Q: The target is a DUF2442 domain-containing protein from Bacteroidota.

Target sequence: MFTEVVKAEYVDGYRIRLWFNNQVTKVVDLRTSLKGKVFEPLKDLNFFKRFTVKYNTIEWENGADFAPEYLLSLPEA

Starting antibody Fv: VH: QITLKESGPTLVKPTQTLTLTCTVSGFELIIKYVHWIRQPPGKALEWLGVIAADGETLYNAAFMSRLTITKDNSKNQVVLTMNNMDPVDTATYYCARARGVSPLFDYWGQGTLVTVSS VL: DIQMTQSPSSLSASVGDRVTITCKASQDISDYLAWYQQKPGKAPKLLIYDASTRHTGVPDRFSGSGYGTDFTFTISSLQPEDIATYFCQQFKNYPATFGQGTKLEIK

A model of the two together, with the target as the first chain:
Amino acid sequence: MFTEVVKAEYVDGYRIRLWFNNQVTKVVDLRTSLKGKVFEPLKDLNFFKRFTVKYNTIEWENGADFAPEYLLSLPEA
Amino acid sequence: QITLKESGPTLVKPTQTLTLTCTVSGFELIIKYVHWIRQPPGKALEWLGVIAADGETLYNAAFMSRLTITKDNSKNQVVLTMNNMDPVDTATYYCARARGVSPLFDYWGQGTLVTVSS
Amino acid sequence: DIQMTQSPSSLSASVGDRVTITCKASQDISDYLAWYQQKPGKAPKLLIYDASTRHTGVPDRFSGSGYGTDFTFTISSLQPEDIATYFCQQFKNYPATFGQGTKLEIK
């Protein structure tokens, strides 16, 4: 069974609270994760806040997303 | 620019092992899943398996006894190994990138035809 | 495994015609259905996902509808460049499974 994000809530800055299907809840800071062209628009906080949970992870309207296990590997912020 | 490209032998003899390499560009294998799908000539696409960002794999039950998918994140490579090839395994083999965890394929490689014959 | 049954298997139509292809899933897949276009010698190209959402850059003449088990793909006005094979695919559950395809030709 793959790791999945089941719920996500914006906290502040580049921090998001994530709920995973393994019952872990974690706040992650994505400031240093926004590398590459697809992530450049996310540096604007108004765009960054407009994520959704789709296809079992967080996704932005421009198609940016992260594997859930990558998010789970990030330190608690 | 997101690209995937399959490479490897185009002719394999029955019983031999097929090894194909998918080289990716424009995204990181530590955040995205890559799948292998094949298409026998004139037939439907068949999903073979997936390697997750953390290296966990899931294989189609029909092929799982012969199938291994591995990757090297630093080389941007995903490798398909399929043992004991048979003429019925003749197909075009594709690697593809998924959206999220779901097998929804937004980018495909060009594919490589592998012929299995004596 | 979820079986995808597509009809018709082949279709011949004239430029400007409305073309309809159907796809049935062997069990409820909600809206977790994609449609692909595959031209000879090329990889499949994603046209529609979530049953009805057009992928970026896909012309308005392509559309999809359905929910549950019965899905429809439509080309509102067939163009010469639309000659291809079209596939449905469910992405609700592993393994991913595909329809057998509909080969579309211009008469």
């Amino acid at each position: 069974m793959f790791t999945e994000v089941v719920k996500a809530e914006y906290v502040d800055g580049y921090r998001i609270r994530l709920w995973f299907n393994n019952q872990v809840t974690k706040v992650v800071d994505l400031r240093t994760s926004l590398k590459g062209k697809v992530f450049e628009p996310l540096k604007d906080l108004n765009f960054f806040k407009r994520f959704t949970v789709k296809y079992n992870t967080i996704e932005w309207e421009n198609g940016a997303d992260f594997a859930p296990e990558y998010l789970l590997s990030l330190p608690e912020a | 620019q997101i690209t995937l490209k399959e490479s490897g032998p185009t002719l394999v003899k029955p019983t031999q092992t097929l090894t194909l390499t998918c080289t990716v560009s424009g995204f990181e294998l530590i955040i995205k899943y890559v799948h292998w799908i094949r298409q026998p000539p004139g037939k439907a696409l068949e999903w073979l398996g997936v390697i997750a960002a953390d290296g966990e794999t899931l294989y189609n039950a029909a092929f799982m006894s012969r199938l291994t998918i591995t990757k090297d994140n630093s080389k941007n490579q995903v490798v398909l190994t399929m043992n004991n090839m048979d003429p019925v395994d003749t197909a075009t083999y594709y690697c593809a990138r998924a959206r999220g965890v779901s097998p929804l394929f937004d980018y495909w490689g060009q594919g490589t035809l592998v012929t299995v014959s004596s | 495994d979820i079986q995808m049954t597509q009809s018709p298997s082949s279709l011949s139509a004239s430029v400007g015609d409305r073309v309809t292809i159907t796809c049935k899933a062997s069990q409820d897949i909600s809206d977790y259905l994609a449609w692909y276009q595959q031209k000879p010698g090329k990889a499949p190209k994603l046209l529609i996902y979530d049953a009805s959402t057009r992928h970026t850059g896909v012309p308005d003449r392509f559309s999809g509808s359905g929910y549950g088990t019965d899905f429809t793909f439509t080309i509102s006005s067939l163009q010469p460049e639309d000659i291809a094979t079209y596939f449905c695919q469910q992405f609700k559950n592993y393994p991913a499974t595909f329809g057998q395809g509909t080969k579309l030709e211009i008469k």

A: All structures and binding changes here are computational predictions, not measurements.

Q: Numbering each chain sequentially, with H: and L: for the antibody's heavy and light chains and no prefix for the target, what does H:G100N in CDR-H3 do?

A: It ranks far worse than the start. The glycine backbone hydrogen-bonds to target D65, whereas the asparagine design cannot be placed reliably. The loop may need glycine's small size or backbone freedom here. The start remains the incumbent.

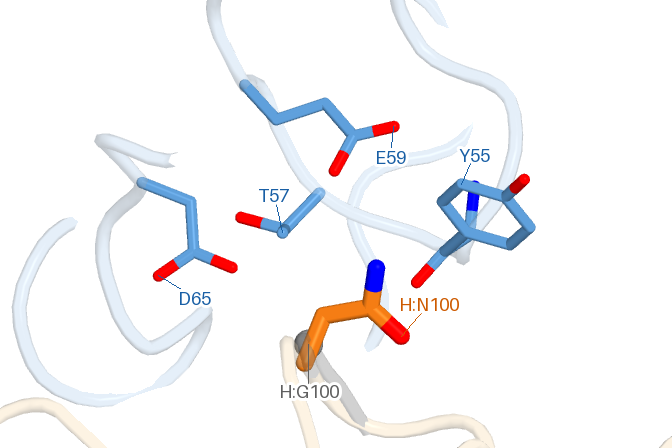
H:G100N beside target Y55, T57, E59 and D65, with the old side chain gray, the new one orange and target residues blue. Throughout, dashed lines are the polar contacts of just the one model drawn; a bond that most other predictions lack is treated as absent in the text.

Q: What about L:H55F in CDR-L2?

A: It is expected to enhance affinity, and this design becomes the incumbent. Neither histidine nor phenylalanine keeps a consistent contact with the target, so the contacts don't explain the gain.

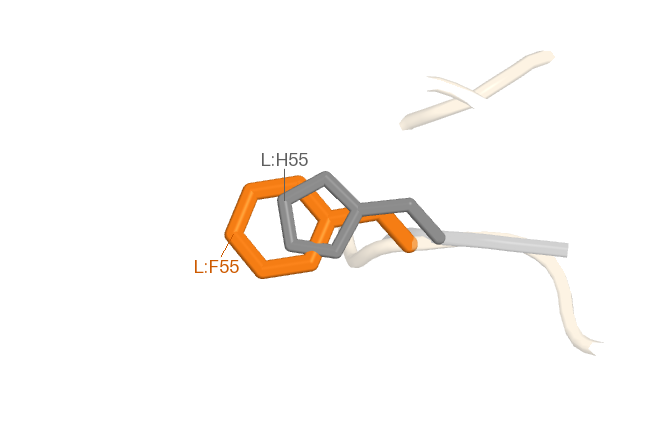
L:H55F, with no target residue near enough to be drawn.

Q: With L:H55F carried forward, how does H:I31Y in CDR-H1 fare?

A: It is predicted to destabilize the complex greatly, and is dropped. Like isoleucine, tyrosine lies against target F39, F66 and Y70 and makes a backbone hydrogen bond with A67. Elsewhere, however, H:Y33 loses its packing with A67, and L:Y49 with Y55. The larger ring may shift how the antibody sits against this aromatic patch.

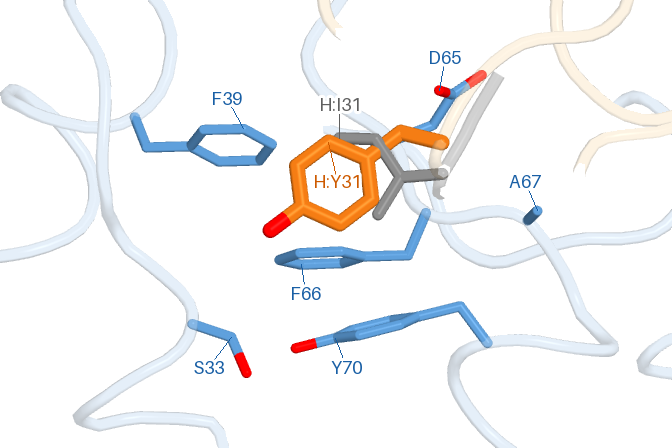
H:I31Y among target F39, F66, A67 and Y70.

Q: And H:R99L in CDR-H3?

A: That ranks far below the incumbent. Arginine rests against target Y55 and forms a salt bridge with E59, while leucine yields no dependable pose. Losing the charge pair is a plausible cause, since leucine offers only hydrocarbon.

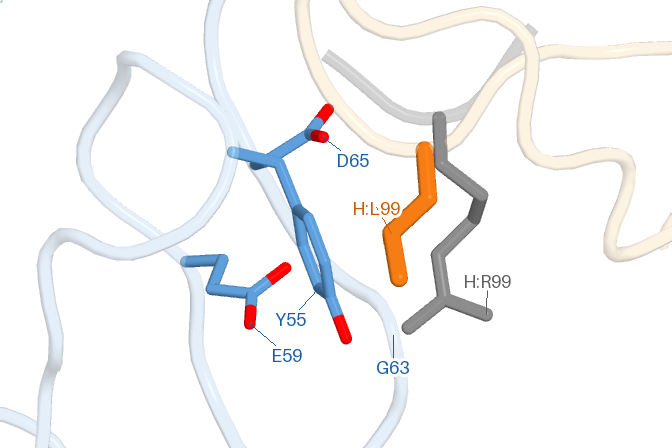
H:R99L with target Y55, E59, G63 and D65.

Q: What happens with H:V101T, in the same loop?

A: It is predicted to stabilize the complex, and joins L:H55F in the incumbent. Valine touches target F2, N56 and P68, with a backbone hydrogen bond to Y55. Threonine keeps all but the F2 contact and adds a hydrogen bond to N56.

Threonine has nearly valine's shape, with a hydroxyl replacing a methyl, which probably suits the neighbouring amide. The gain comes even though H:A53 leaves E69 and H:D54 loses its backbone hydrogen bond to that residue.

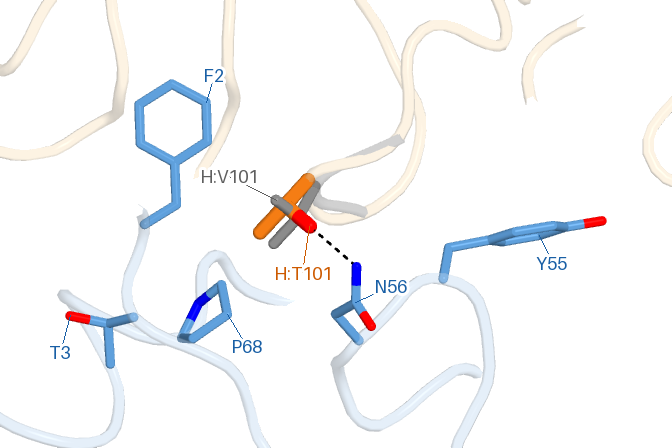
H:V101T with target F2, Y55, N56 and P68.

Q: On top of those two mutations, what does L:Y32R in CDR-L1 do?

A: The ranking is about the same, so the incumbent stays. Neither side chain engages the target steadily, and the added charge apparently finds no partner.

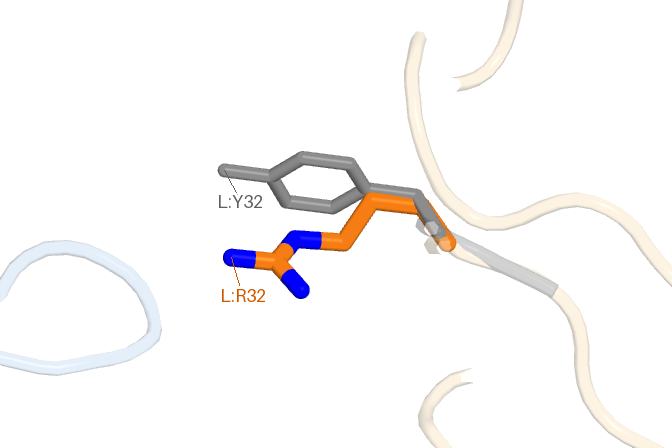
L:Y32R, with no target residue within drawing range.

Q: How about H:E56Q in CDR-H2?

A: Predicted affinity is essentially unchanged. Glutamate lies against target F2, while glutamine only grazes M1 and F2. H:A53 regains its packing and backbone hydrogen bond with E69, but there is no net benefit and the mutation is not kept.

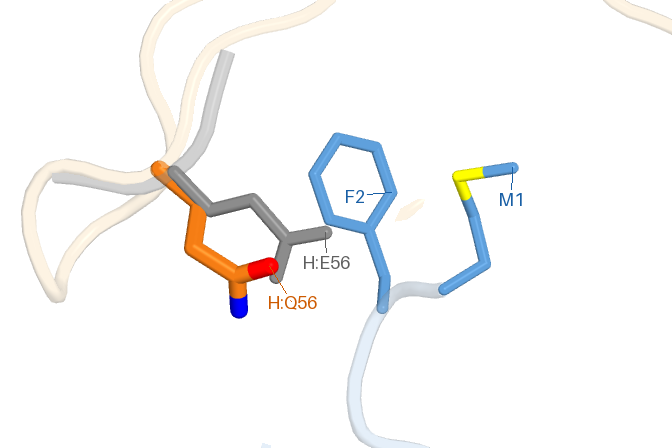
H:E56Q next to target M1 and F2.

Q: And reversing that charge with H:E56K?

A: It also ranks level with the incumbent. Lysine trades glutamate's F2 packing for a glancing contact with M1 and F2. Since negative, neutral and positive side chains fare alike, charge seems unimportant here.

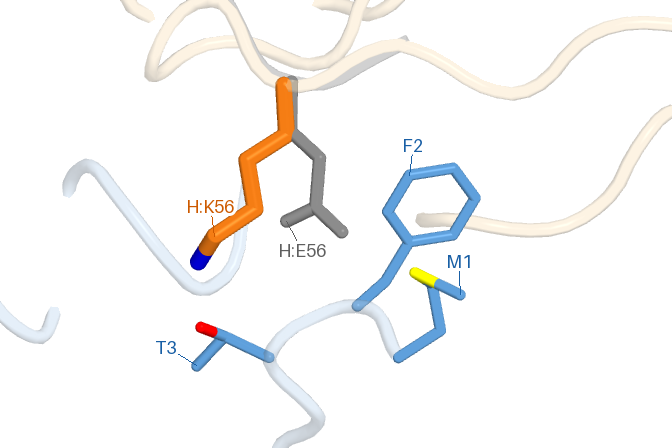
H:E56K next to target M1, F2 and T3.

Q: What does H:S102Y in CDR-H3 do?

A: It ranks neither better nor worse. Serine touches target Y55, and tyrosine reaches N56 as well. There appears to be room for a ring, but the extra contact brings no predicted advantage, so serine stays.

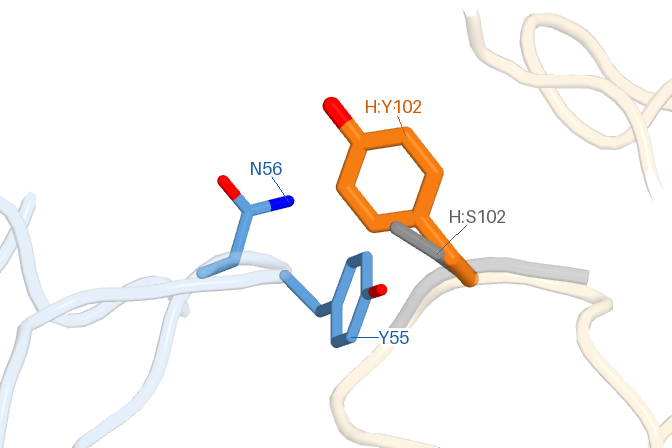
H:S102Y alongside target Y55 and N56.

Q: How does L:D50T in CDR-L2 compare?

A: It is expected to reduce affinity sharply. Aspartate forms a salt bridge with target K54, and both hydrogen-bonds to Y55 and packs against it. Threonine retains only the hydrogen bond, suggesting that a neutral hydroxyl cannot replace the carboxylate. H:A53 and H:D54 recover their lost E69 contacts without rescuing the design.

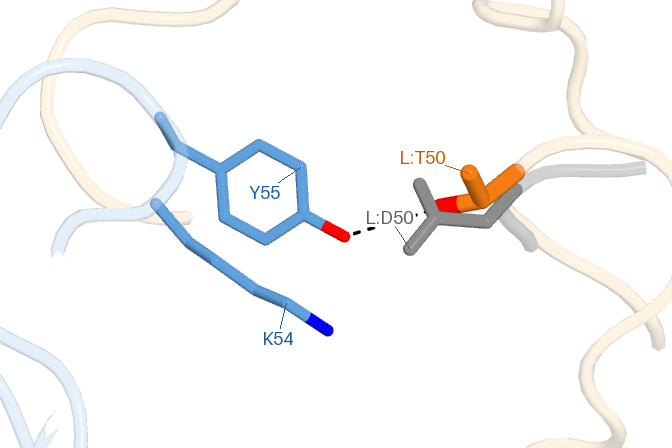
L:D50T with target K54 and Y55.

Q: What about H:D54E in CDR-H2?

A: This design ranks lower. Aspartate sits against target E69, with the two negative charges close together. Glutamate keeps the packing without that close approach of charges, and H:A53 returns to E69. Those changes look favorable, so the contacts leave the loss unexplained.

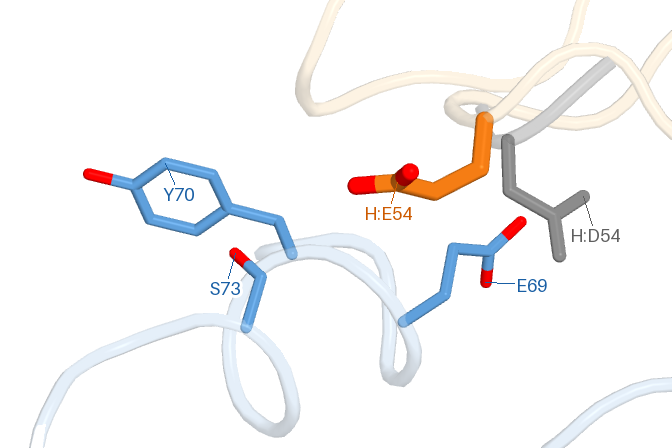
H:D54E near target E69, Y70 and S73.

Q: How does H:R99Q fare?

A: It is predicted to destabilize the complex severely. Glutamine still lies against target Y55, but the E59 salt bridge is gone, and renewed E69 contacts from H:A53 and H:D54 don't compensate. Polarity without a positive charge seems insufficient.

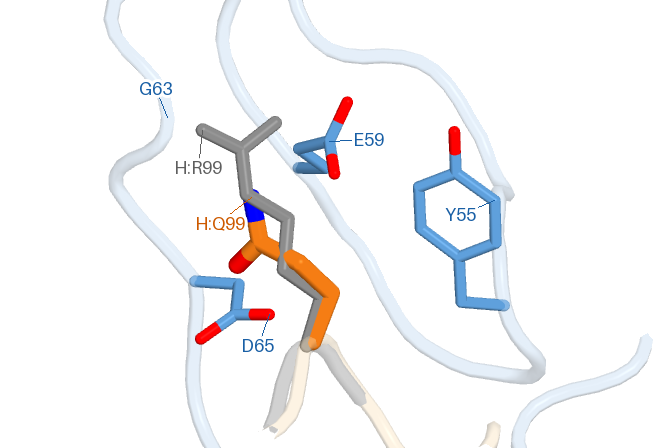
H:R99Q beside target Y55, E59, G63 and D65.

Q: And an aromatic side chain, with L:D50F?

A: It ranks much worse. Phenylalanine preserves packing with target Y55 but loses the hydrogen bond to it and the K54 salt bridge, while H:A53 and H:D54 again recover their E69 contacts. Threonine and phenylalanine each keep a different part of the Y55 interaction, which points to the missing salt bridge as their shared problem.

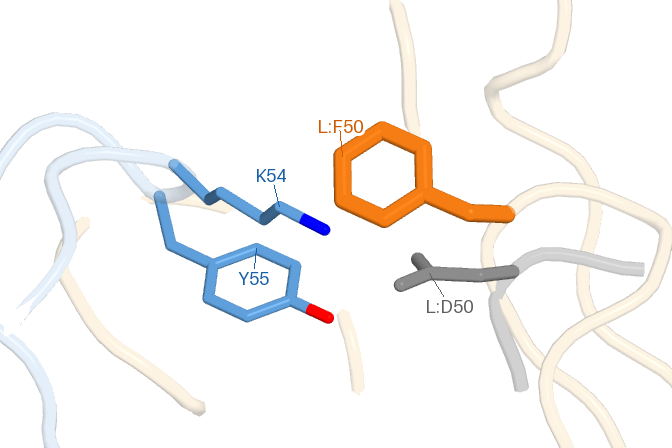
L:D50F beside target K54 and Y55.

Q: What does H:R99S do?

A: It is expected to reduce affinity greatly. Even this small residue touches target Y55, as arginine does, but it is uncharged and makes no bridge to E59. Contact with Y55 alone appears not to be enough.

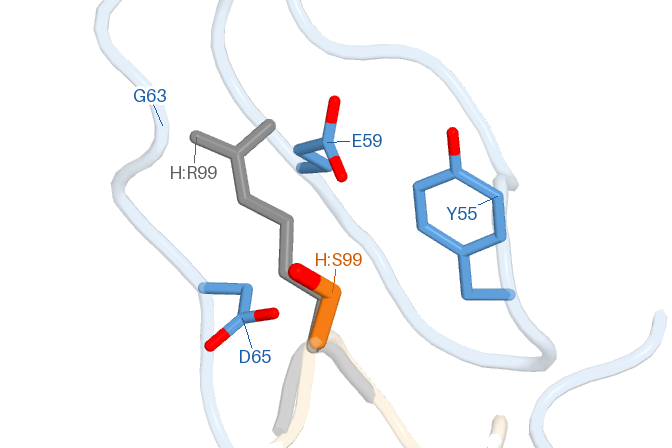
H:R99S near target Y55, E59, G63 and D65.

Q: How about H:V50L in CDR-H2?

A: The ranking hardly moves, and valine stays. Both residues pack against target F2, but with leucine present L:Y94 loses its own F2 contact. The larger side chain may simply redistribute the packing around that ring.

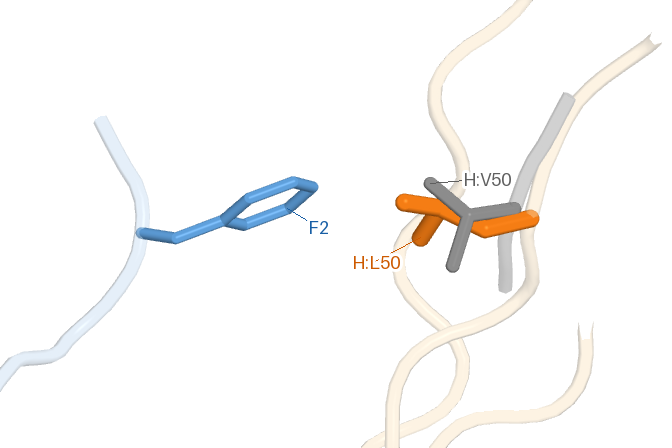
H:V50L with target F2.

Q: And H:L58V, also in CDR-H2?

A: It ranks on a par with the incumbent and is not adopted. Valine maintains leucine's contact with target F2, so a shorter hydrophobic side chain seems adequate.

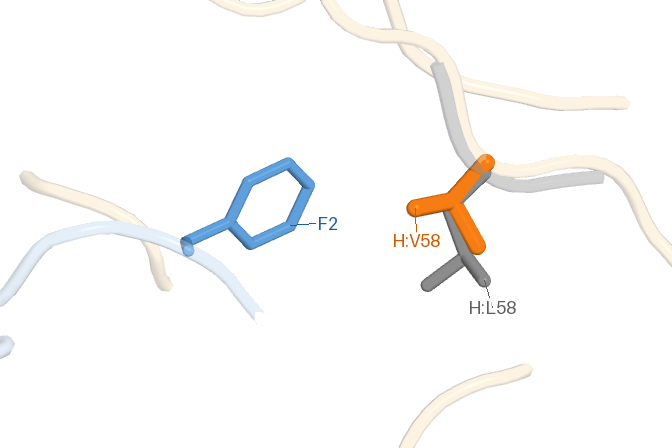
H:L58V beside target F2.

Q: What happens with H:R99D?

A: It ranks far lower. Where arginine engages target Y55 and E59, aspartate gives no trustworthy bound arrangement. Repulsion from E59 may contribute, but leucine, glutamine and serine also rank far worse, so the missing positive charge is the likelier common cause.

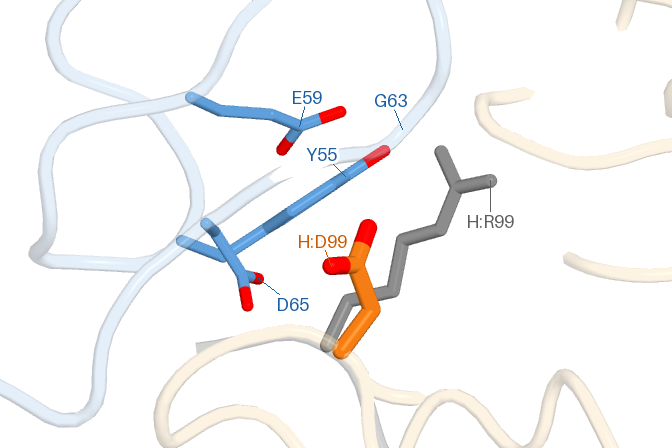
H:R99D with target Y55, E59, G63 and D65.

Q: What about H:I30V in CDR-H1?

A: Expected affinity stays about the same, and isoleucine is retained. Both side chains rest against target Y70, so isoleucine's extra carbon appears dispensable.

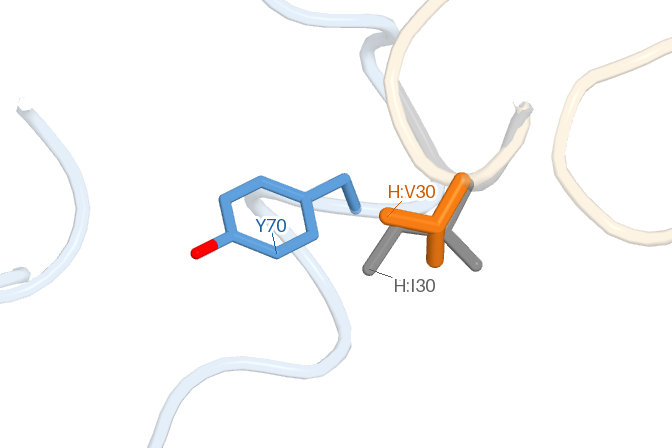
H:I30V next to target Y70.

Q: Which design is best overall?

A: The one carrying L:H55F + H:V101T. It ranks far higher than the start, and its interface is predicted with confidence.

Final sequence: VH: QITLKESGPTLVKPTQTLTLTCTVSGFELIIKYVHWIRQPPGKALEWLGVIAADGETLYNAAFMSRLTITKDNSKNQVVLTMNNMDPVDTATYYCARARGTSPLFDYWGQGTLVTVSS VL: DIQMTQSPSSLSASVGDRVTITCKASQDISDYLAWYQQKPGKAPKLLIYDASTRFTGVPDRFSGSGYGTDFTFTISSLQPEDIATYFCQQFKNYPATFGQGTKLEIK

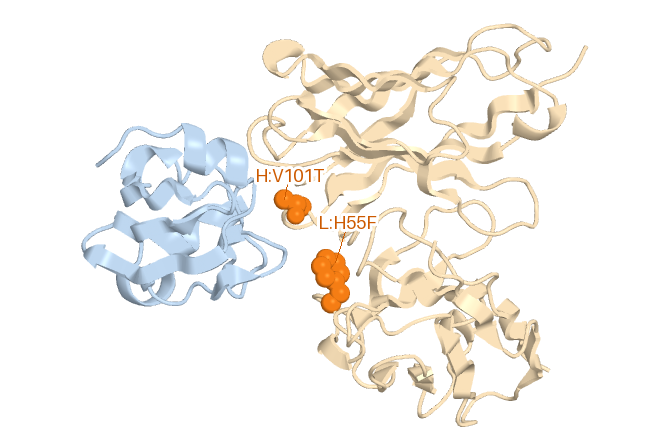
The whole final complex, with the target pale blue, the antibody pale orange and the side chains of L:H55F + H:V101T as orange spheres.

Q: What does this target want from a binder?

A: The predictions favor complementary charges around target Y55: arginine at H:99 for E59 and aspartate at L:50 for K54. Both also pack against Y55, along with H:S102, H:L104 and L:F91. Nearby, they favor glycine at H:100, whose backbone meets D65, the salt-bridge partner of H:K32, and threonine at H:101, which hydrogen-bonds to N56. Phenylalanine at L:55 ranks better too, for reasons the contacts don't reveal.

The target's other aromatic residues take largely hydrophobic packing. Isoleucine at H:31 is preferred to tyrosine against F39, F66 and Y70. Around F2, H:Y33 and L:Y94 contribute rings, while H:50 and H:58 accept valine or leucine and H:56 tolerates either charge.

The predictions argue against removing the salt bridges to E59 or K54, enlarging H:I31 or H:G100, or lengthening H:D54. Nor do they reward added contact for its own sake: recovering the CDR-H2 contacts with E69 never makes up for a lost charge pair.